The target was the organic solvent tolerance-like N-terminal domain-containing protein from a Gammaproteobacteria bacterium.

Target sequence: MRTILLGFFMLVVSSFTLADHHALSLEARQARTEMTITSIDLGNEESVITAEANMGEYGRTYASYHLSYNRDGNGGTYTAQGRGYVDDTTMLSAYAAGTWHRDGVLIVMDEIVNLSDGTQNLGRIVVNPLARTMVMDVYILK

Starting minibinder sequence: DDELEEIIEAALRFNDDPEAFFELIDLARDFNIRVNIIFDDDGGFYVIITKNNDDDDDDDEIISLYIKFIS

The two are predicted to dock like this:
């Protein structure tokens, strides 16, 4: 009985795409992050959600999210501001704008973020009001 | 009063009813009422309800509650 050993040659094809200012490619900037909601302010034209995270060695992060309602109240636009205190002399600030919508008992947010260090991110945030959490995925724009 | 009772009932369920958040949004929009919920580290939360008056003679009504479920 002859055993034929087939050599397997794996061809790794790398494709490089030239920068195309009309194409969007999403790479994560960091691991999924969680913030804790500290307050919810529900008004007739907007809601405000405040949240914080304790990052240990990276310090504390604080953010506010200002949600405007569409006509049906199940979605809208929002703005957000944030600050992260990295160490005694380093602070980052962020400004974001995006859209939000209700998905069952959750709020789903999509945002563009500009940070004071010149980076820019795309964010997906899932808000769970009952759990008091905001779970964030962050992708590189710049 | 009936508006206030609805808001208080929804706020009392905030910690264990996932619909309560959205019910409070609807009530705030329908009744021109602001509901501020502030969580503490002891498992409770404050609810501050502000009812805006359109009557020029009246001040806004403010009601404050602290809610904590024990055992």
């Amino acid at each position: 009985m002859r055993t034929i050993l087939l050599g397997f040659f794996m061809l790794v094809v790398s494709s490089f795409t030239l920068a195309d200012h009309h194409a969007l490619s999403l790479e994560a900037r960091q691991a999924r992050t969680e913030m804790t909601i500290t307050s919810i302010d529900l008004g007739n034209e907007e809601s405000v959600i405040t949240a914080e995270a304790n990052m240990g060695e990276y310090g504390r992060t604080y953010a506010s999210y200002h949600l405007s309602y569409n006509r049906d109240g199940n979605g809208g636009t929002y703005t957000a501001q944030g600050r992260g205190y990295v160490d005694d002399t380093t602070m980052l600030s962020a400004y974001a704008a995006g859209t939000w919508h209700r998905d069952g008992v959750l709020i789903v947010m999509d945002e563009i973020v500009n940070l004071s260090d010149g980076t820019q991110n795309l964010g997906r945030i899932v808000v769970n009001p009952l759990a008091r959490t905001m779970v964030m995925d962050v992708y590189i724009l710049k | 009063d009936d508006e206030l009772e609805e808001i208080i009932e929804a706020a009392l369920r905030f910690n264990d009813d996932p619909e309560a958040f959205f019910e409070l949004i609807d009530l705030a929009r329908d009744f021109n009422i602001r509901v501020n919920i502030i969580f503490d580290d002891d498992g409770g939360f404050y609810v501050i309800i502000t009812k805006n008056n359109d009557d020029d003679d009246d001040d806004d009504e403010i009601i404050s509650l602290y809610i904590k479920f024990i055992s």

All the structures and binding effects here were computed, not measured.

## Design 1

We begin with three binder mutations: Pro18 to Met, Phe21 to Lys and Phe45 to Tyr. The prediction classed them as strongly affinity-reducing, and the starting design stayed. The variant could not be placed reliably on the target. Pro18 had rested on target Val105 and Leu130, and Phe21 among target Ile40, Leu42, Ile107 and Pro129. A charged lysine in that greasy patch was a plausible cause, though it was not tested alone.

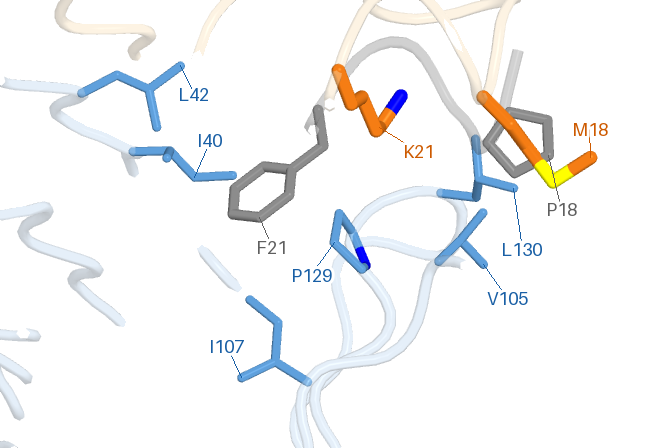
Phe21 to Lys and Pro18 to Met near target Ile40, Leu42, Val105 and Leu130, with old side chains gray, new ones orange and target residues blue. Throughout, dashed lines are the polar contacts of just the one model drawn; the discussion ignores those that don't recur across predictions.

## Design 2

The variant with Asp16 to Asn, Val35 to Ile and Asp55 to Glu was predicted to preserve affinity, and was not kept. Binder position 35 still hydrogen-bonded to target Leu42, backbone to backbone, and the two loop positions had little or no contact before or after.

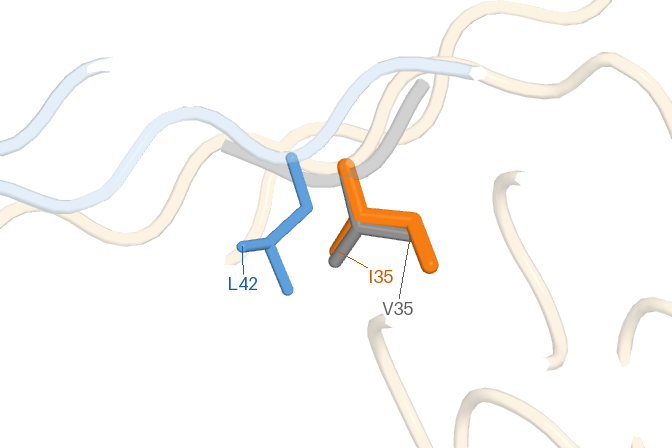
Val35 to Ile beside target Leu42.

## Design 3

If Leu24 to Pro went ahead, the prediction said, the best design so far would remain much the better binder. Leu24 had leaned on target Leu42 from the binder's second helix, and now no dependable complex emerged. Proline lacks the amide hydrogen that a helix needs, so it probably distorted this one.

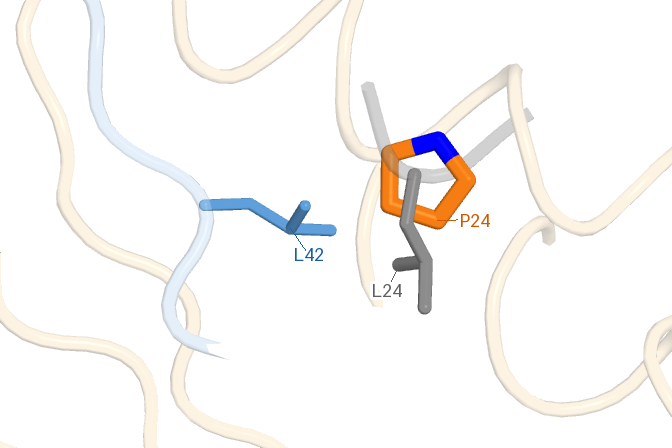
Leu24 to Pro beside target Leu42.

## Design 4

The modeled complex suggested that Phe14 to Tyr, Phe22 to Val and Phe39 to Trp together loosened binding greatly. Phe22 had covered target Arg102, Val105 and Ile107, whereas the smaller valine reached only Val105. Trp39 kept its backbone bond to target Thr38, but the binder's Asn15 and Glu19 lost their polar links. New contacts, including a hydrogen bond from Tyr14 to target Pro129, apparently did not compensate.

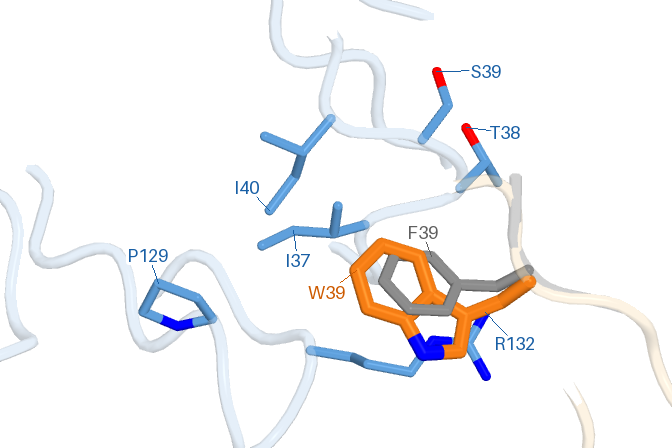
Phe39 to Trp near target Ile37, Thr38, Ser39, Ile40 and Arg132.

## Design 5

The Arg29 to Leu variant was expected to bind far less avidly than the best design so far. From the second helix, Arg29 had touched target Asn44 and Tyr69 and hydrogen-bonded to the backbone of target Asn70 and Arg71. Leucine kept the packing but lost the bonds, which suggested that arginine's polar tip mattered.

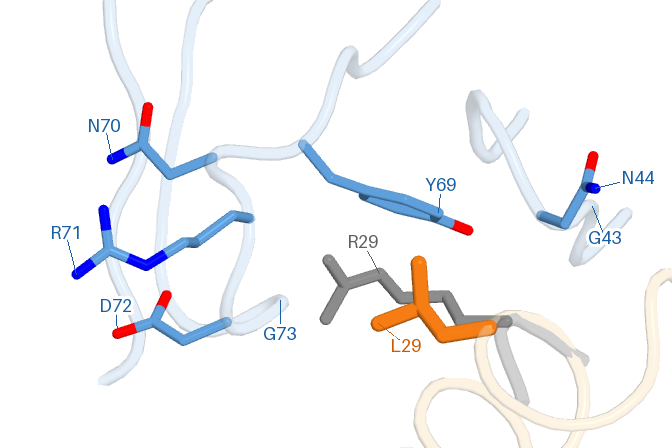
Arg29 to Leu near target Asn44, Tyr69, Asn70 and Arg71.

## Design 6

Next came Asp17 to Leu, and its predicted class was strongly affinity-reducing. This loop aspartate had only grazed target Leu130, and leucine made no lasting contact, so direct contacts explained little. The salt bridge from binder Glu19 to target Arg102 disappeared, perhaps because the loop leading into the second helix had shifted.

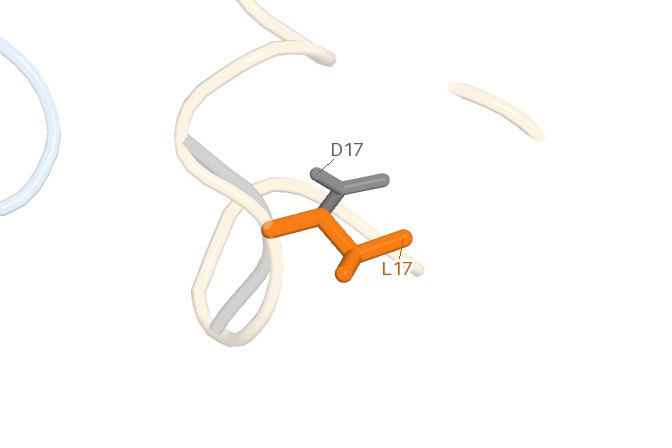
Asp17 to Leu, with no target residue close enough to draw.

## Design 7

Phe22 to Arg, Ala28 to Ile and Phe39 to Asp were together marked as sharply lowering predicted affinity, and no trustworthy bound arrangement was found. Two aromatic rings that had covered largely nonpolar surface became charges, while isoleucine added bulk where Ala28 had fitted against target Leu42 and Gly43. Any of these could have hurt.

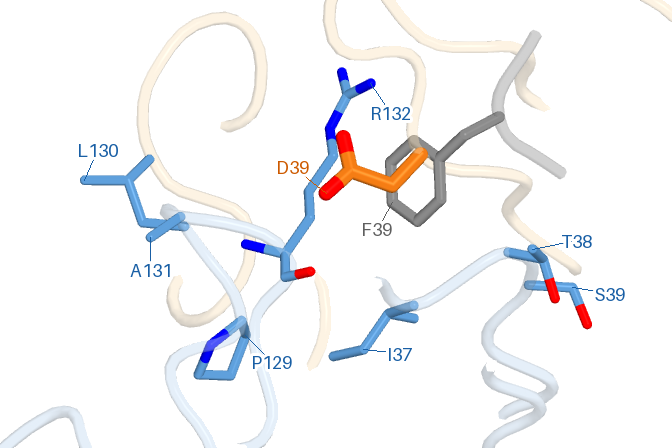
Phe39 to Asp, laid onto the earlier design's pose, near target Ile37, Thr38, Ser39 and Arg132.

## Design 8

With Val35 to Leu, the best design so far was predicted to remain the better binder. Leucine kept the backbone bond to target Leu42 and even added packing there, while binder Leu24 lost touch with that residue. Since isoleucine had been tolerated in design 2, this strand position may have preferred a beta-branched side chain.

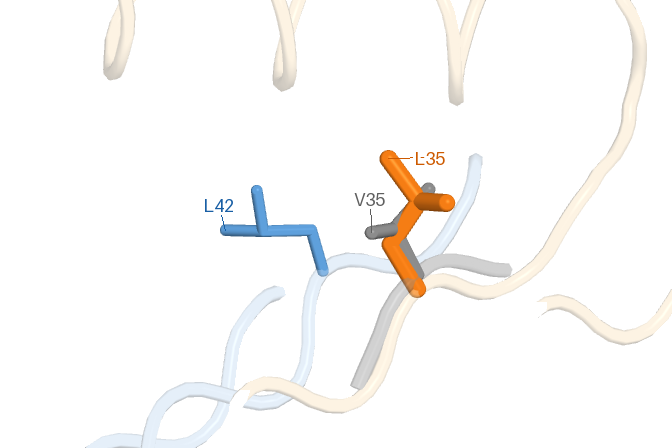
Val35 to Leu beside target Leu42.

## Design 9

Modeling indicated that Arg29 to Tyr loosened binding severely. Tyrosine touched target Asn44 but gave up target Tyr69 and the hydrogen bonds to the loop after it. Like leucine, it seemed a poor substitute for a flexible, charged group able to donate bonds to backbone oxygens.

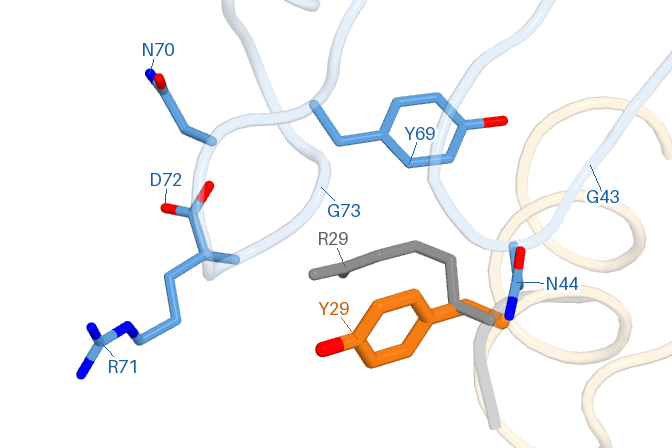
Arg29 to Tyr near target Asn44, Tyr69, Asn70 and Arg71.

## Design 10

The Ala11 to Leu variant was expected to bind more avidly, and it became the best design so far. Neither residue, in the binder's first helix, made a lasting contact with the target, so the contacts did not explain the gain. The larger side chain may have steadied the binder's own fold.

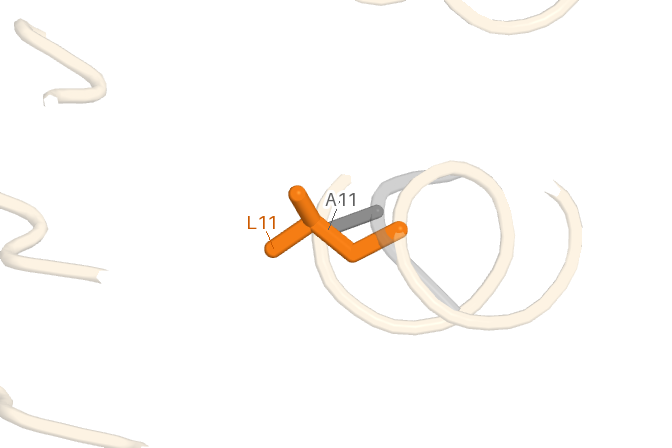
Ala11 to Leu, with no target residue close enough to draw.

## Design 11

With Leu11 carried forward, Ile37 to Met was classed as neutral for predicted affinity, and was set aside. Methionine kept the backbone bond to target Ile40 and added packing against target Ile40 and Leu42. Possibly offsetting that, binder Leu24 let go of target Leu42, and binder Arg29 lost its bond to target Asn70.

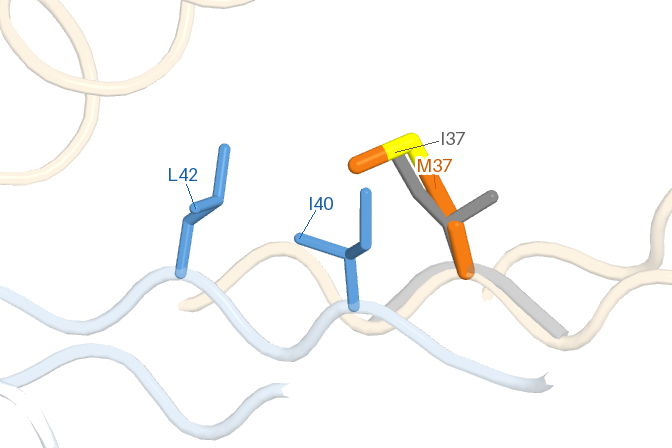
Ile37 to Met beside target Ile40 and Leu42.

## Design 12

The computation labeled the combination of Glu19 to Met, Phe21 to Gln and Val35 to Glu strongly affinity-lowering. Met19 touched target Val105 but could not form the salt bridge to target Arg102. Gln21 retained only target Pro129 from the hydrophobic patch that the ring had covered. Glu35 kept its backbone bond, though it brought a charge near the target's nonpolar Leu42. These effects could not be separated.

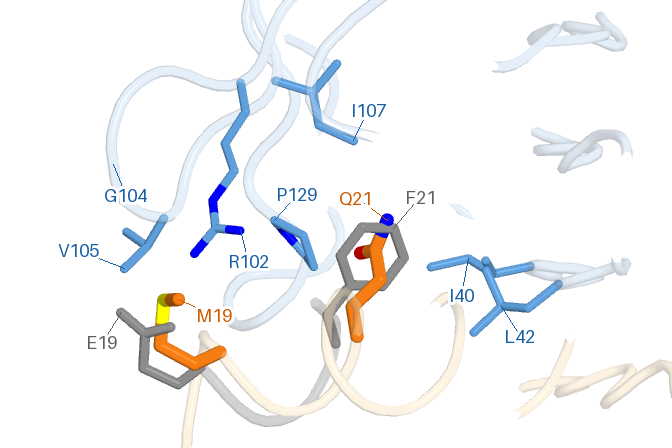
Phe21 to Gln and Glu19 to Met near target Ile40, Leu42, Arg102, Val105, Ile107 and Pro129.

## Design 13

If Asn36 to Lys went ahead, the best design so far would be roughly matched in predicted binding, and so that design stayed. Both side chains lay against target Asp41 from the binder's first strand. You might expect opposite charges to pair here, but no salt bridge appeared.

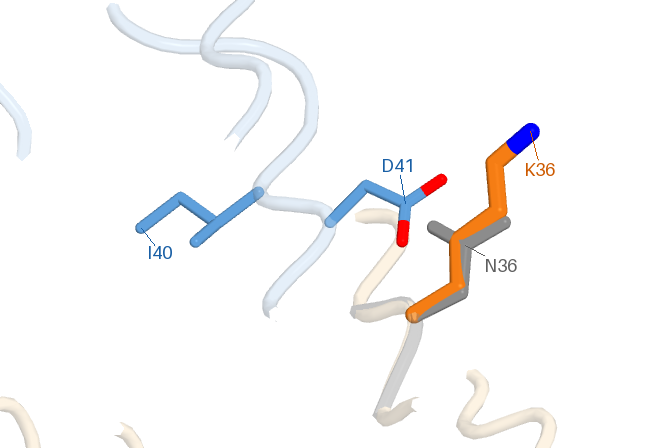
Asn36 to Lys beside target Ile40 and Asp41.

## Design 14

The modeling suggested that Ala28 to Glu, Arg34 to Ile and Phe45 to Tyr made binding much looser, and it gave no reliable placement. Isoleucine could not reproduce the salt bridge from Arg34 to target Asp41, and glutamate brought bulk and charge to the spot beside target Leu42 and Gly43. Both were plausible causes, although binder position 45, which had only brushed target Arg132, could not be excluded.

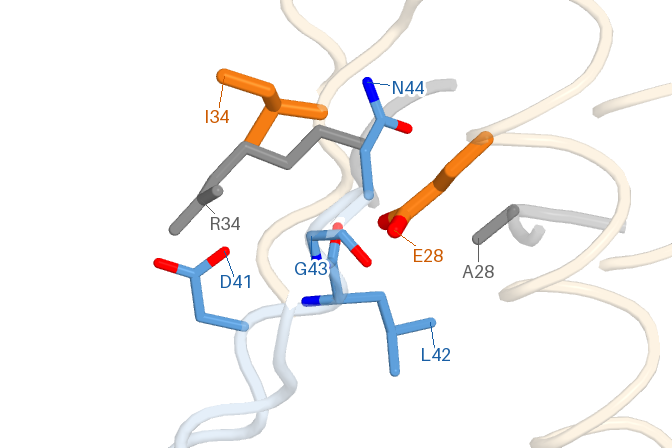
Ala28 to Glu and Arg34 to Ile near target Asp41, Leu42, Gly43 and Asn44.

## Design 15

The variant with Asn15 to Gln, Glu19 to Tyr and Phe39 to Trp was expected to bind less avidly than the best design so far. Tryptophan kept the contacts of Phe39. Gln15, however, lost the hydrogen bond to target Arg132, and Tyr19 traded the salt bridge with target Arg102 for contact with target Val105. Those polar losses offered the likelier explanation.

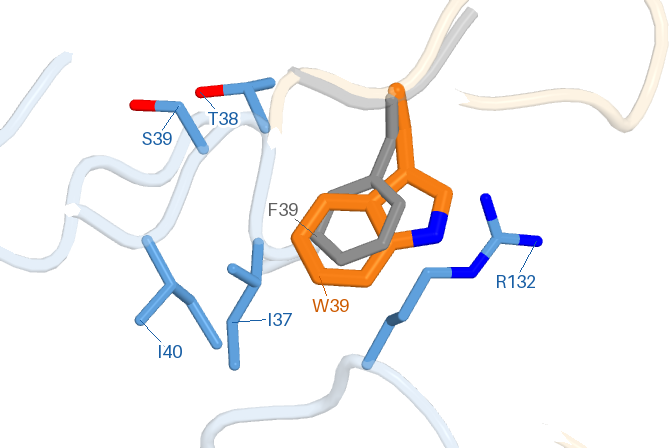
Phe39 to Trp beside target Ile37, Thr38, Ser39, Ile40 and Arg132.

## Design 16

For Phe21 to Arg, Ile33 to Val and Phe39 to Tyr, the computed verdict was strongly affinity-reducing, and the binder's position became uncertain. As in design 1, a positive charge replaced the ring facing target Ile40, Leu42 and Ile107. Burying it would probably have been costly, though the other mutations may have contributed.

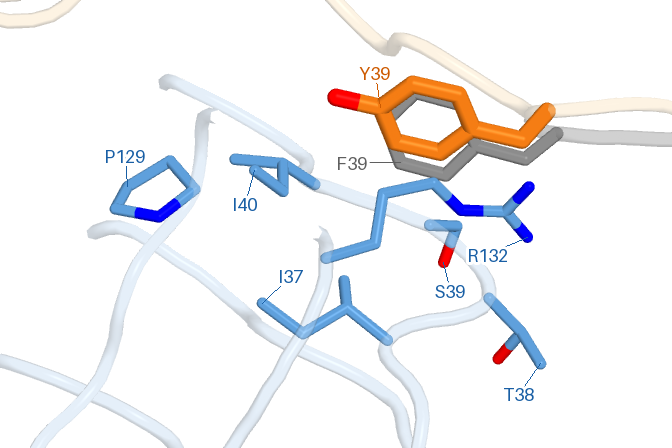
Phe39 to Tyr near target Ile37, Thr38, Ser39, Ile40 and Arg132.

## Design 17

The variant with Ile25 to Leu, Asn36 to Lys and Ile37 to Met was predicted to be affinity-enhancing, and all three mutations were carried forward. Leu25 still met target Leu42 and Tyr69, Lys36 still met target Asp41, and Met37 added packing against target Ile40 and Leu42. The last two mutations had each been neutral alone, so the gain may have come from Leu25 or from the combination, perhaps through a better fit around target Leu42.

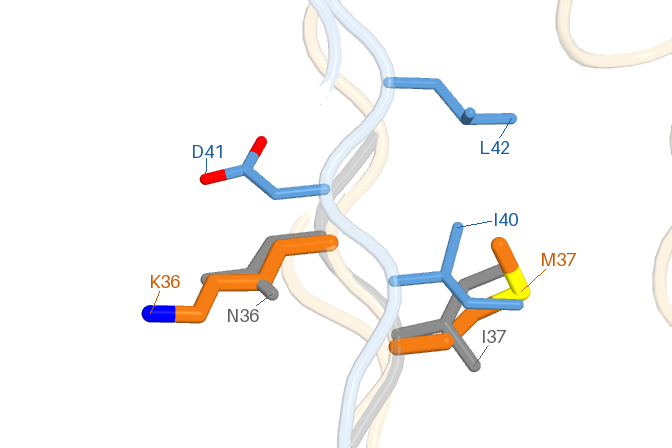
Ile37 to Met and Asn36 to Lys beside target Ile40, Asp41 and Leu42.

## Design 18

If Phe21 to Tyr, Met37 to Pro and Phe39 to Met went ahead, the best design so far was predicted to be the better binder by a wide margin. No convincing complex formed. Met37 had paired its backbone with target Ile40, and proline probably disrupted that pairing. The added hydroxyl at binder position 21 and the lost ring at 39 may also have hurt.

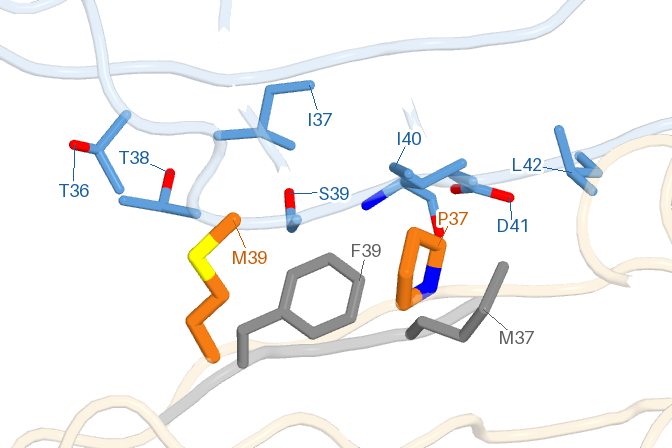
Phe39 to Met and Met37 to Pro, laid onto the earlier design's pose, near target Ile37, Thr38, Ile40 and Leu42.

## Design 19

The modeled complex suggested that Asn15 to Ala loosened binding, and the mutation was dropped. Asparagine had hydrogen-bonded to target Arg132, whereas alanine merely brushed target Leu130. Glutamine had lost the same bond in design 15, so this loop position seemed to need both a polar group and a particular reach.

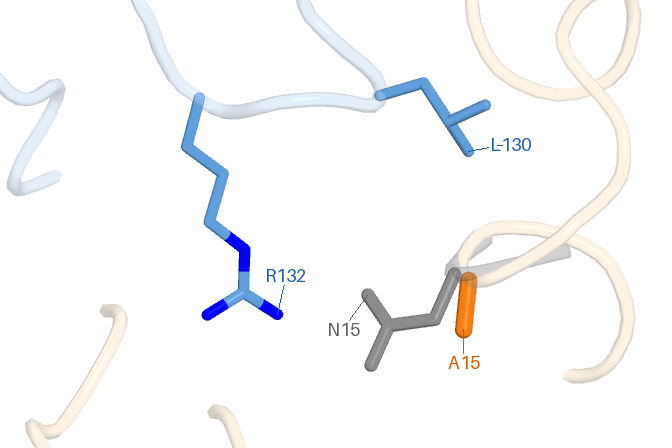
Asn15 to Ala near target Leu130 and Arg132.

## What the predictions favored

The overall best was design 17, carrying Ala11 to Leu, Ile25 to Leu, Asn36 to Lys and Ile37 to Met. It was predicted to bind far better than the start, with a confidently modeled interface.

Final sequence: DDELEEIIEALLRFNDDPEAFFELLDLARDFNIRVKMIFDDDGGFYVIITKNNDDDDDDDEIISLYIKFIS

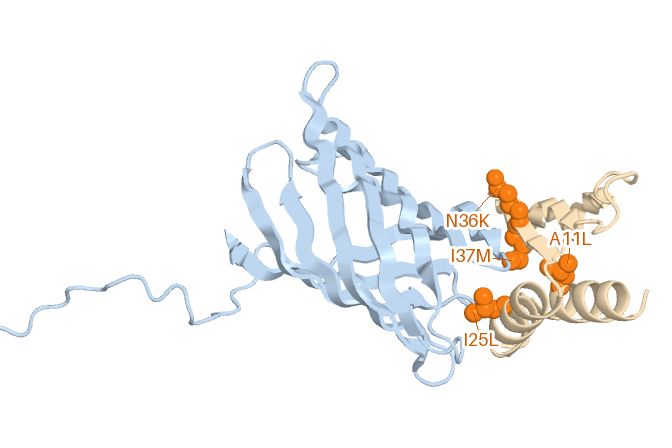
The whole final complex, with the target pale blue, the binder pale orange and side chains that differ from the start as orange spheres.

So what did this target want? The predictions favored a binder strand whose positions 35, 37 and 39 paired with the backbone of target Leu42, Ile40 and Thr38. Suitable side chains were valine or isoleucine at 35, methionine or isoleucine at 37, and phenylalanine at 39. Alongside, the binder's second helix covered the target's hydrophobic patch with aromatic Phe21 and Phe22, aliphatic Leu25 and small Ala28, while its first helix benefited from Leu11 away from the interface.

Around that core, the predictions favored polar links from binder Asn15 to target Arg132 and from binder Arg29 to the backbone of target Arg71, along with aspartate at binder position 17. The best design also kept salt bridges from its Glu19 and Arg34 to target Arg102 and Asp41, though these, like the aromatic rings and Ala28, were changed only in combinations. The things to avoid were proline in the contacting helix or strand, charged or polar groups on the hydrophobic face, and side chains that gave up the polar links at the rim.